# Substitutions in a nanobody designed against LptE

The target is the LPS-assembly lipoprotein LptE from Marinibactrum halimedae.

Target sequence: MLAFILNACGWHLRGSIALPSDLRNLSVINNGVSSALDAEFSKALKQNNIERVSPTEASYTITVSDEYDNRRTLSVGTSGLATQYELTLEITYGITKADGTILVEPEPLRMNRNYDFDQQNIAGKAQEEQLLRETMRRELVQQVMRRFRYALLGSSTQSSESSSPNTQPPQTESLDTPN

Starting nanobody, numbered sequentially along the chain: EVQLVESGGGLVQPGGSLRLSCAASGRTSGLFNMAWFRQAPGQEREFVAGINVGDGSTLYADSVRGRFTNSRDNSKNTLYLQMNSLRAEDTAVYYCAAARVYFRNLGRDESQISYWGQGTLVTVSS

Structure prediction before any mutation:
Amino acid sequence: MLAFILNACGWHLRGSIALPSDLRNLSVINNGVSSALDAEFSKALKQNNIERVSPTEASYTITVSDEYDNRRTLSVGTSGLATQYELTLEITYGITKADGTILVEPEPLRMNRNYDFDQQNIAGKAQEEQLLRETMRRELVQQVMRRFRYALLGSSTQSSESSSPNTQPPQTESLDTPN
Amino acid sequence: EVQLVESGGGLVQPGGSLRLSCAASGRTSGLFNMAWFRQAPGQEREFVAGINVGDGSTLYADSVRGRFTNSRDNSKNTLYLQMNSLRAEDTAVYYCAAARVYFRNLGRDESQISYWGQGTLVTVSS
């Protein structure tokens, strides 16, 4: 009974794709991201019973960079004041294995949400906007975790697509100088 | 797109010191590993030193450990290699390298490298 829980039942919680039960630790390294986004990664790992550890201890490392957060006006009323905004959050993420192979090449994830603005309730709408951003950050992190899970399933159940990085070092004429 | 430009190479006597610099420009926020490699005449390119951009952890080839120090200036996106106690066998073209994701080996495997500099020549000779 416990062996099935470790291998099979740990894959699926109701309504979500779970990480393998044998995945005990992960590293998340970020560059140029908010503390709020970083905290959402820690929460997501904790919710999945995964310890967030240093990259030297982890089986996989998630890198996150290039966080973009923008609000723009979608519509205005007859007074020329905003009545609707669009929030945009975007990050770039990538995933590597401990053995040095790339599981997920760095790619952007973008999310847009609209919300109505009310000039007669600026404080309430500012609070609503903050909560929406918190929700959007959580959803971005959940999507990264989902893509990680899919990448693990694809790599364990099928032959990976042949992919060779084109990383030939530059040729230099100075290599043949007599010294 | 990222460009790496090395500088600081030159001629130095055995026992001397040099400091190499690698200036990174472009979309540098996506870099997570930076490294130095070198290639001596008639030899394969070899790893010298690596650094993780996020946590600052470093790794050195055994041949340079204790003599070379790899460091990074976050504010300038510049990687440094301080080379002390130089020997004739340190003569090589030194290359700056960078990777878009974290690798535990800090870029030791060339297949992990996304960007290369043009190289700078270091000659250790009397």

Every structure and binding effect described here comes from a model's predictions, and none is a laboratory measurement.

1. The substitution E110T, in the binder's CDR3, leaves predicted binding essentially unchanged. E110 only brushes target T167 and P169, and the threonine keeps no lasting contact. Losing a negative charge and some length makes little difference, which suggests that the glutamate contributes little. The starting design remains the incumbent, the best design so far and the basis for the next mutant.

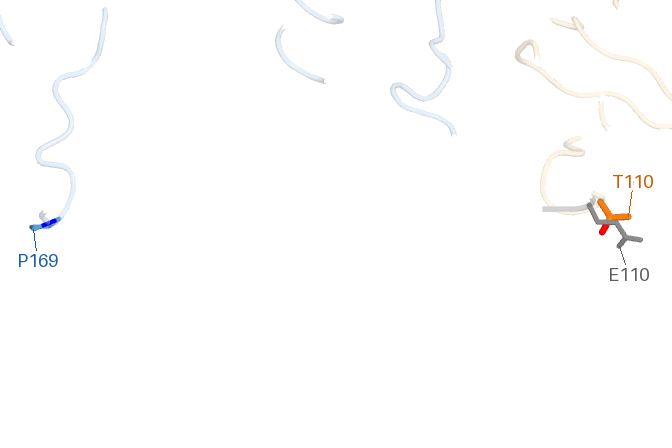
E110T is shown near target P169, with the old side chain gray, the new one orange and the target blue. In every panel, a dashed line is a polar contact in that particular model; the text counts only contacts that most of the models share.

2. With S29D in CDR1, predicted binding is reduced. Binder S29 hydrogen-bonds to target N31 through its backbone and also to D66, in a target loop. The mutant cannot be placed on the target with confidence, so its contacts are unknown. A plausible explanation is that serine can donate a hydrogen bond to D66, whereas aspartate brings one negative charge up against another. S29 stays.

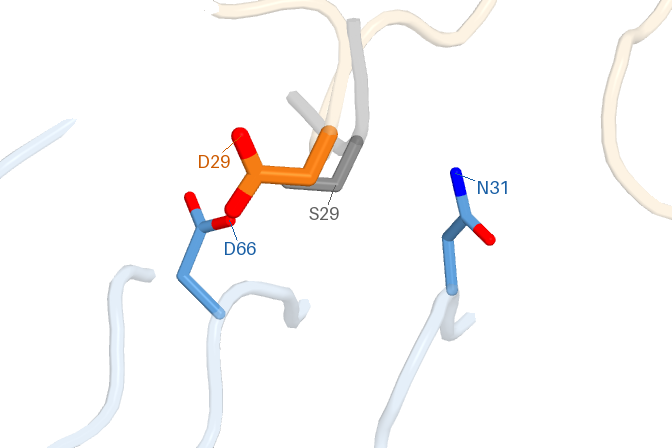
S29D is shown with target N31 and D66, the mutant laid onto the earlier design's pose.

3. The CDR3 double mutant V101I and F103Y scores below the incumbent. Binder V101 rests against target G94, T96, I102 and P106, while binder F103 covers T96, G100 and I102. No reliable binding position emerges for the mutant. The extra methyl group or the new hydroxyl might fit poorly on this largely nonpolar surface, but their effects cannot be separated. Neither substitution is kept.

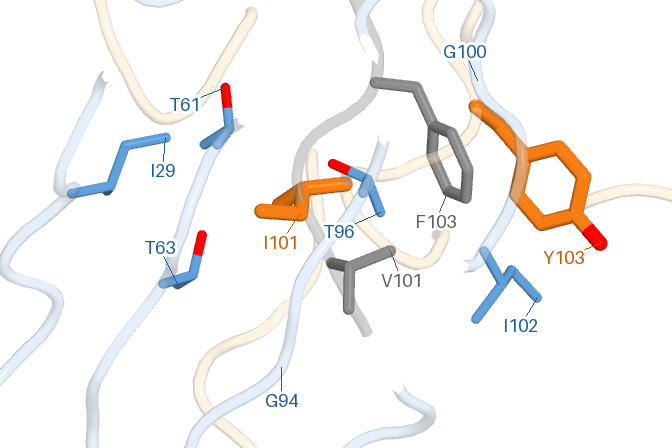
V101I and F103Y are shown with target residues including G94, T96, G100 and I102.

4. Predicted binding is improved by L31I in CDR1. Leucine and isoleucine both just graze target N31, and elsewhere binder V101 loses its contact with target I102, so the contacts do not explain the gain. Isoleucine branches closer to the backbone and may favor a useful loop shape, though that is conjecture. This mutant becomes the incumbent.

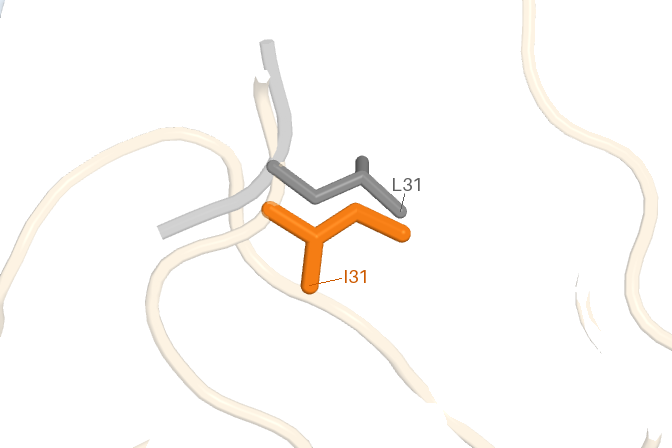
L31I is shown with no target residue close enough to be drawn.

5. Combining Y102I and Q112T, both in CDR3, sharply reduces predicted binding. Binder Y102 lies against target I29 and T61, on strands, and P55, in a loop, and its backbone hydrogen-bonds to target T96. Binder Q112 makes only glancing contact with target G100. The model finds no convincing placement for the mutant. Losing the broad aromatic ring is the likelier cause, although this pair cannot establish that. Both substitutions are dropped.

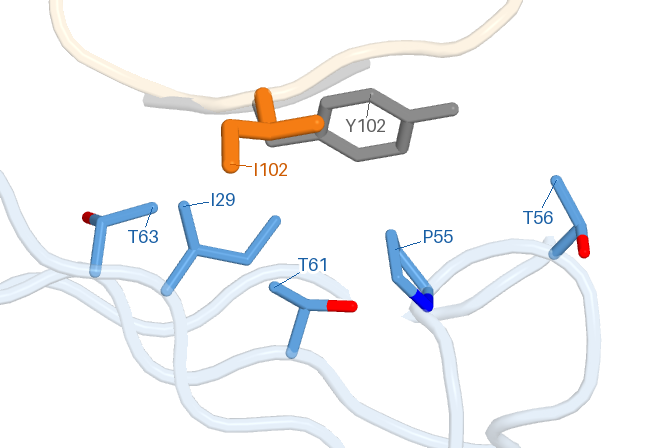
Y102I is shown with target I29, P55, T56, T61 and T63, the mutant laid onto the earlier design's pose.

6. Y102S on its own also scores far below the incumbent. Again the binding position is uncertain, and this time one substitution is responsible. Serine retains a hydroxyl and could in principle make the same backbone hydrogen bond, but it is too short to span target I29, P55 and T61. The tyrosine's value therefore seems to lie in its large, flat ring, and Y102 is retained.

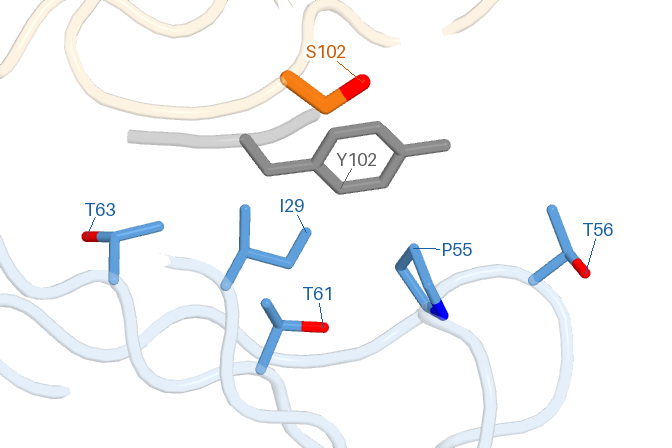
Y102S is shown with target I29, P55, T56, T61 and T63, the mutant laid onto the earlier design's pose.

7. R27S in CDR1, together with S114G in CDR3, greatly reduces predicted binding. Binder R27 leans on target D66, S114 has no persistent target contact, and the mutant has no well-defined position. Removing a positive charge beside an aspartate could cost a favorable attraction, while glycine could loosen CDR3. Either or both may matter, and the incumbent stands.

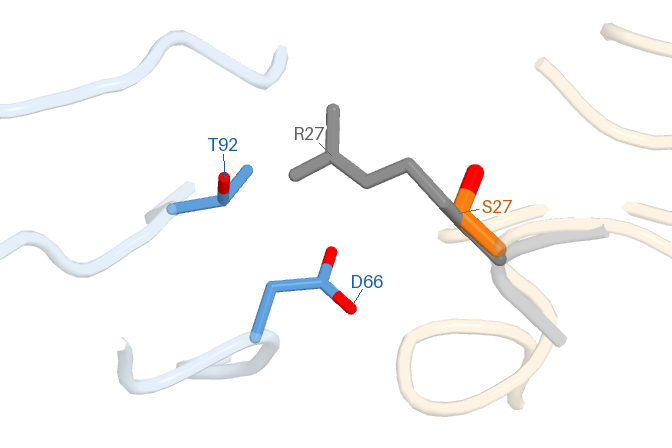
R27S is shown with target D66 and T92, the mutant laid onto the earlier design's pose.

8. The CDR2 mutant G54V scores above the incumbent. Glycine, with no side chain, makes no stable contact here, whereas valine reaches target I29. Binder F32 and Y102 already touch that isoleucine, so the valine plausibly extends an existing hydrophobic cluster and shields more of it from water. G54V is carried forward alongside L31I.

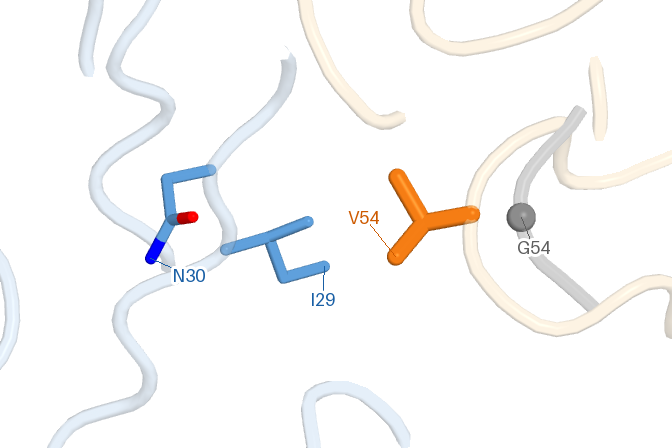
G54V is shown with target I29 and N30.

9. When G30S and N33L are made together in CDR1, predicted binding is improved. Binder position 30 skims target S65 and D66 both before and after, and position 33 has no regular target contact in either form. Binder V54 even loses its contact with target I29, so that contact may be dispensable. Nothing at the interface accounts for the gain. A steadier CDR1 is one possibility, but neither substitution can be credited alone. Both join the incumbent.

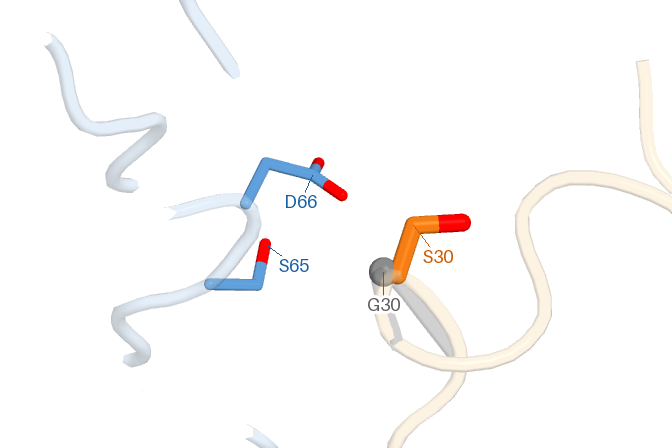
G30S is shown with target S65 and D66.

10. F103I, in CDR3, brings a large reduction in predicted binding. The phenylalanine lies across target T96, G100 and I102, but isoleucine scarcely reaches G100 and the binder shifts position. In the new arrangement, binder V54, V101 and R104 gain contacts with target I29, I102 and A98 respectively, while binder F32 loses target V64. The gains evidently do not compensate. Hydrophobicity alone seems insufficient here without the ring's shape and reach, so F103 stays.

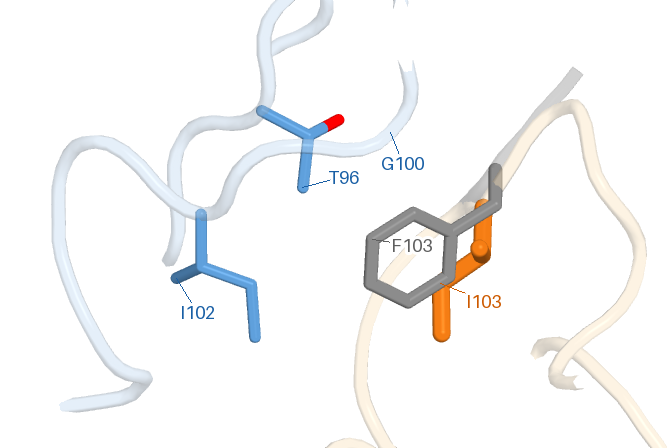
F103I is shown with target T96, G100 and I102.

11. The CDR1 mutant F32L scores far below the incumbent. Binder F32 bridges two stretches of target strand, I29 to N31 and T63 to V64 and S65, with N30 also in contact. With leucine, the model no longer settles on a trustworthy placement. A flat ring can lie across neighboring strands, and the smaller, branched leucine probably cannot cover the same surface. The substitution is discarded.

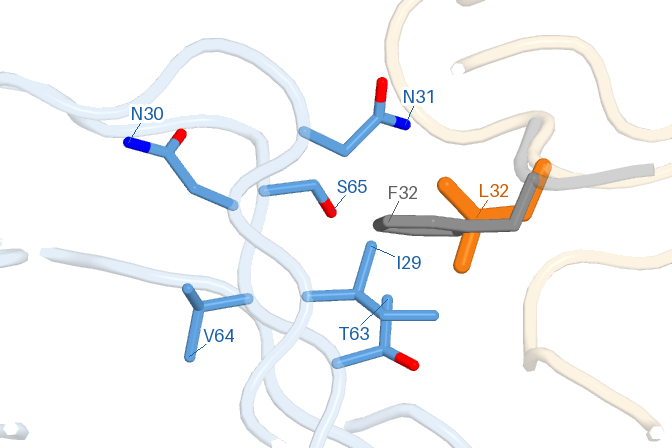
F32L is shown with target I29, N30, N31, T63, V64 and S65.

12. V101L in CDR3 improves predicted binding. In the incumbent, binder V101 touches target G94, T96 and P106. Leucine keeps these contacts and restores the one with target I102. It reaches farther than valine and branches farther from the backbone, which may suit the space beside G94, a residue with no side chain. Isoleucine in mutant 3 is not a clean comparison, because F103Y accompanied it. V101L enters the incumbent.

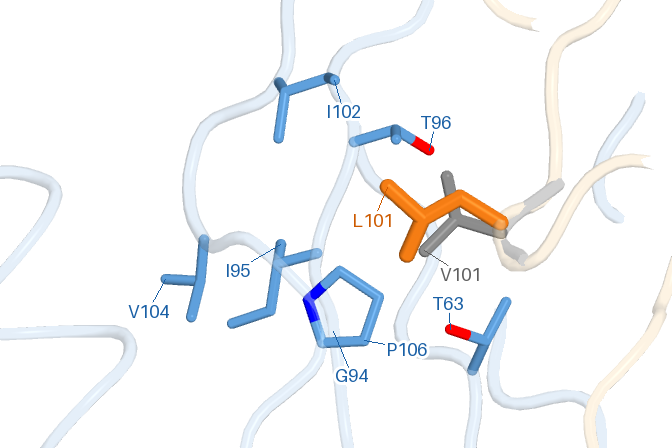
V101L is shown with target residues including G94, T96, I102 and P106.

13. Pairing F32Y in CDR1 with Y102H in CDR3 leaves predicted binding greatly reduced. Binder Y32 keeps most of the phenylalanine's packing and adds hydrogen bonds to the backbone of target N31 and V64. Binder H102 keeps the tyrosine's contacts and adds a hydrogen bond from its own backbone to target T63. Meanwhile, binder S29 stops packing against target N31. These contacts do not readily explain so large a loss. Burying polar groups means stripping away their water, a cost that new hydrogen bonds may not repay. Neither substitution can be singled out, and neither is kept.

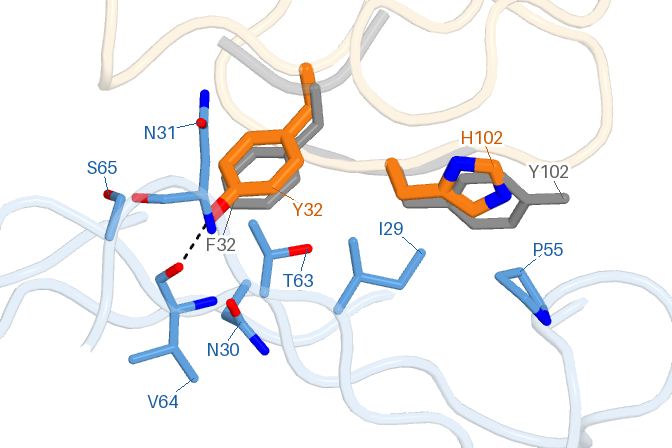
F32Y and Y102H are shown with target residues including I29, N31, P55, T63 and V64.

14. The mutant carrying S29N in CDR1 and L101W in CDR3 scores far below the incumbent. Binder N29 touches target N31 and G32 but lacks the serine's hydrogen bonds to N31 and D66. Binder W101 keeps target T96, I102 and P106, adds E105 and hydrogen-bonds to the backbone of V104, yet loses G94. Tryptophan may be too bulky to sit where leucine does, and the lost hydrogen bonds could matter as much. The incumbent is retained.

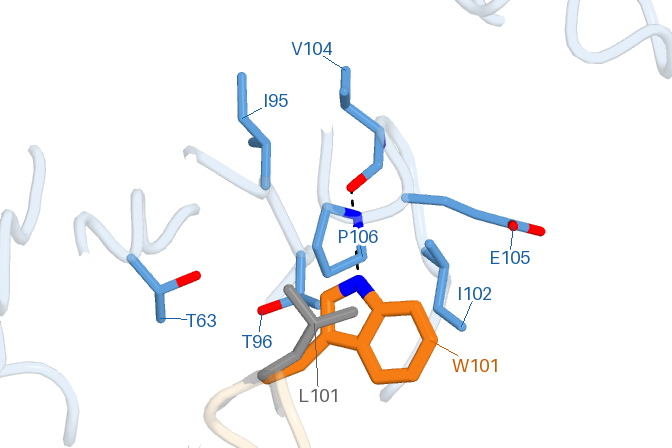
L101W is shown with target residues including T96, I102, V104, E105 and P106.

15. With F103A in CDR3, predicted binding is reduced. Alanine gives up the ring's packing on target T96, G100 and I102, and only lightly touches A98 and G100. Binder R104 also loses a hydrogen bond to the backbone of target P55. As with isoleucine, the missing ring is the likely cause. The penalty is milder than for F103I, perhaps because alanine is easier to accommodate, although the two mutants faced different incumbents. F103 is kept.

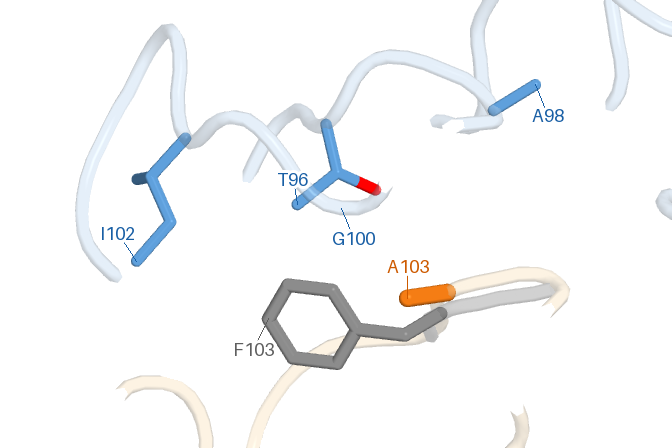
F103A is shown with target T96, A98, G100 and I102.

The best design overall is mutant 12, which carries G30S, L31I, N33L, G54V and V101L. It scores far above the starting nanobody in predicted binding, and its interface is modelled with confidence.

Final sequence: EVQLVESGGGLVQPGGSLRLSCAASGRTSSIFLMAWFRQAPGQEREFVAGINVVDGSTLYADSVRGRFTNSRDNSKNTLYLQMNSLRAEDTAVYYCAAARLYFRNLGRDESQISYWGQGTLVTVSS

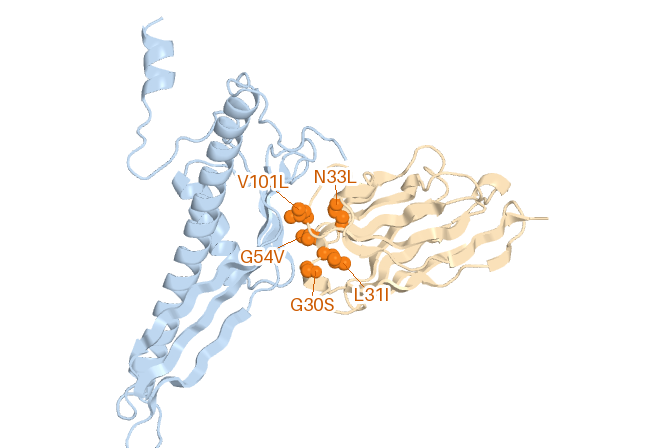
The final complex is shown with the target pale blue, the binder pale orange and the side chains that differ from the start as orange spheres.

For this target, the predictions favor three aromatic side chains on the binder: F32 across the strands bearing target I29 and T63, Y102 against target I29, P55 and T61, and F103 over target T96, G100 and I102. Beside them, binder position 101 does best with a medium-sized hydrophobic residue, leucine, which reaches from target G94 to I102 and P106.

Around this core, the predictions favor a small, neutral hydrogen-bonding residue at binder position 29, with serine engaging target N31 and D66. In the final model, binder I31 hydrogen-bonds through its backbone to target N31, and binder R100 rests on target P106. Binder R104 hydrogen-bonds to the backbone of target P55, T56 and A58, and binder Q112 to that of G100, though none of R100, R104 and Q112 is tested alone. Substitutions with little lasting contact, in CDR1 and CDR2, can also improve predicted binding.

The predictions argue against replacing any of the three rings with a smaller, nonaromatic side chain, or placing a negative charge near target D66. With less certainty, because the evidence comes from double mutants, they also discourage more polar rings, tryptophan at binder position 101 and removing binder R27.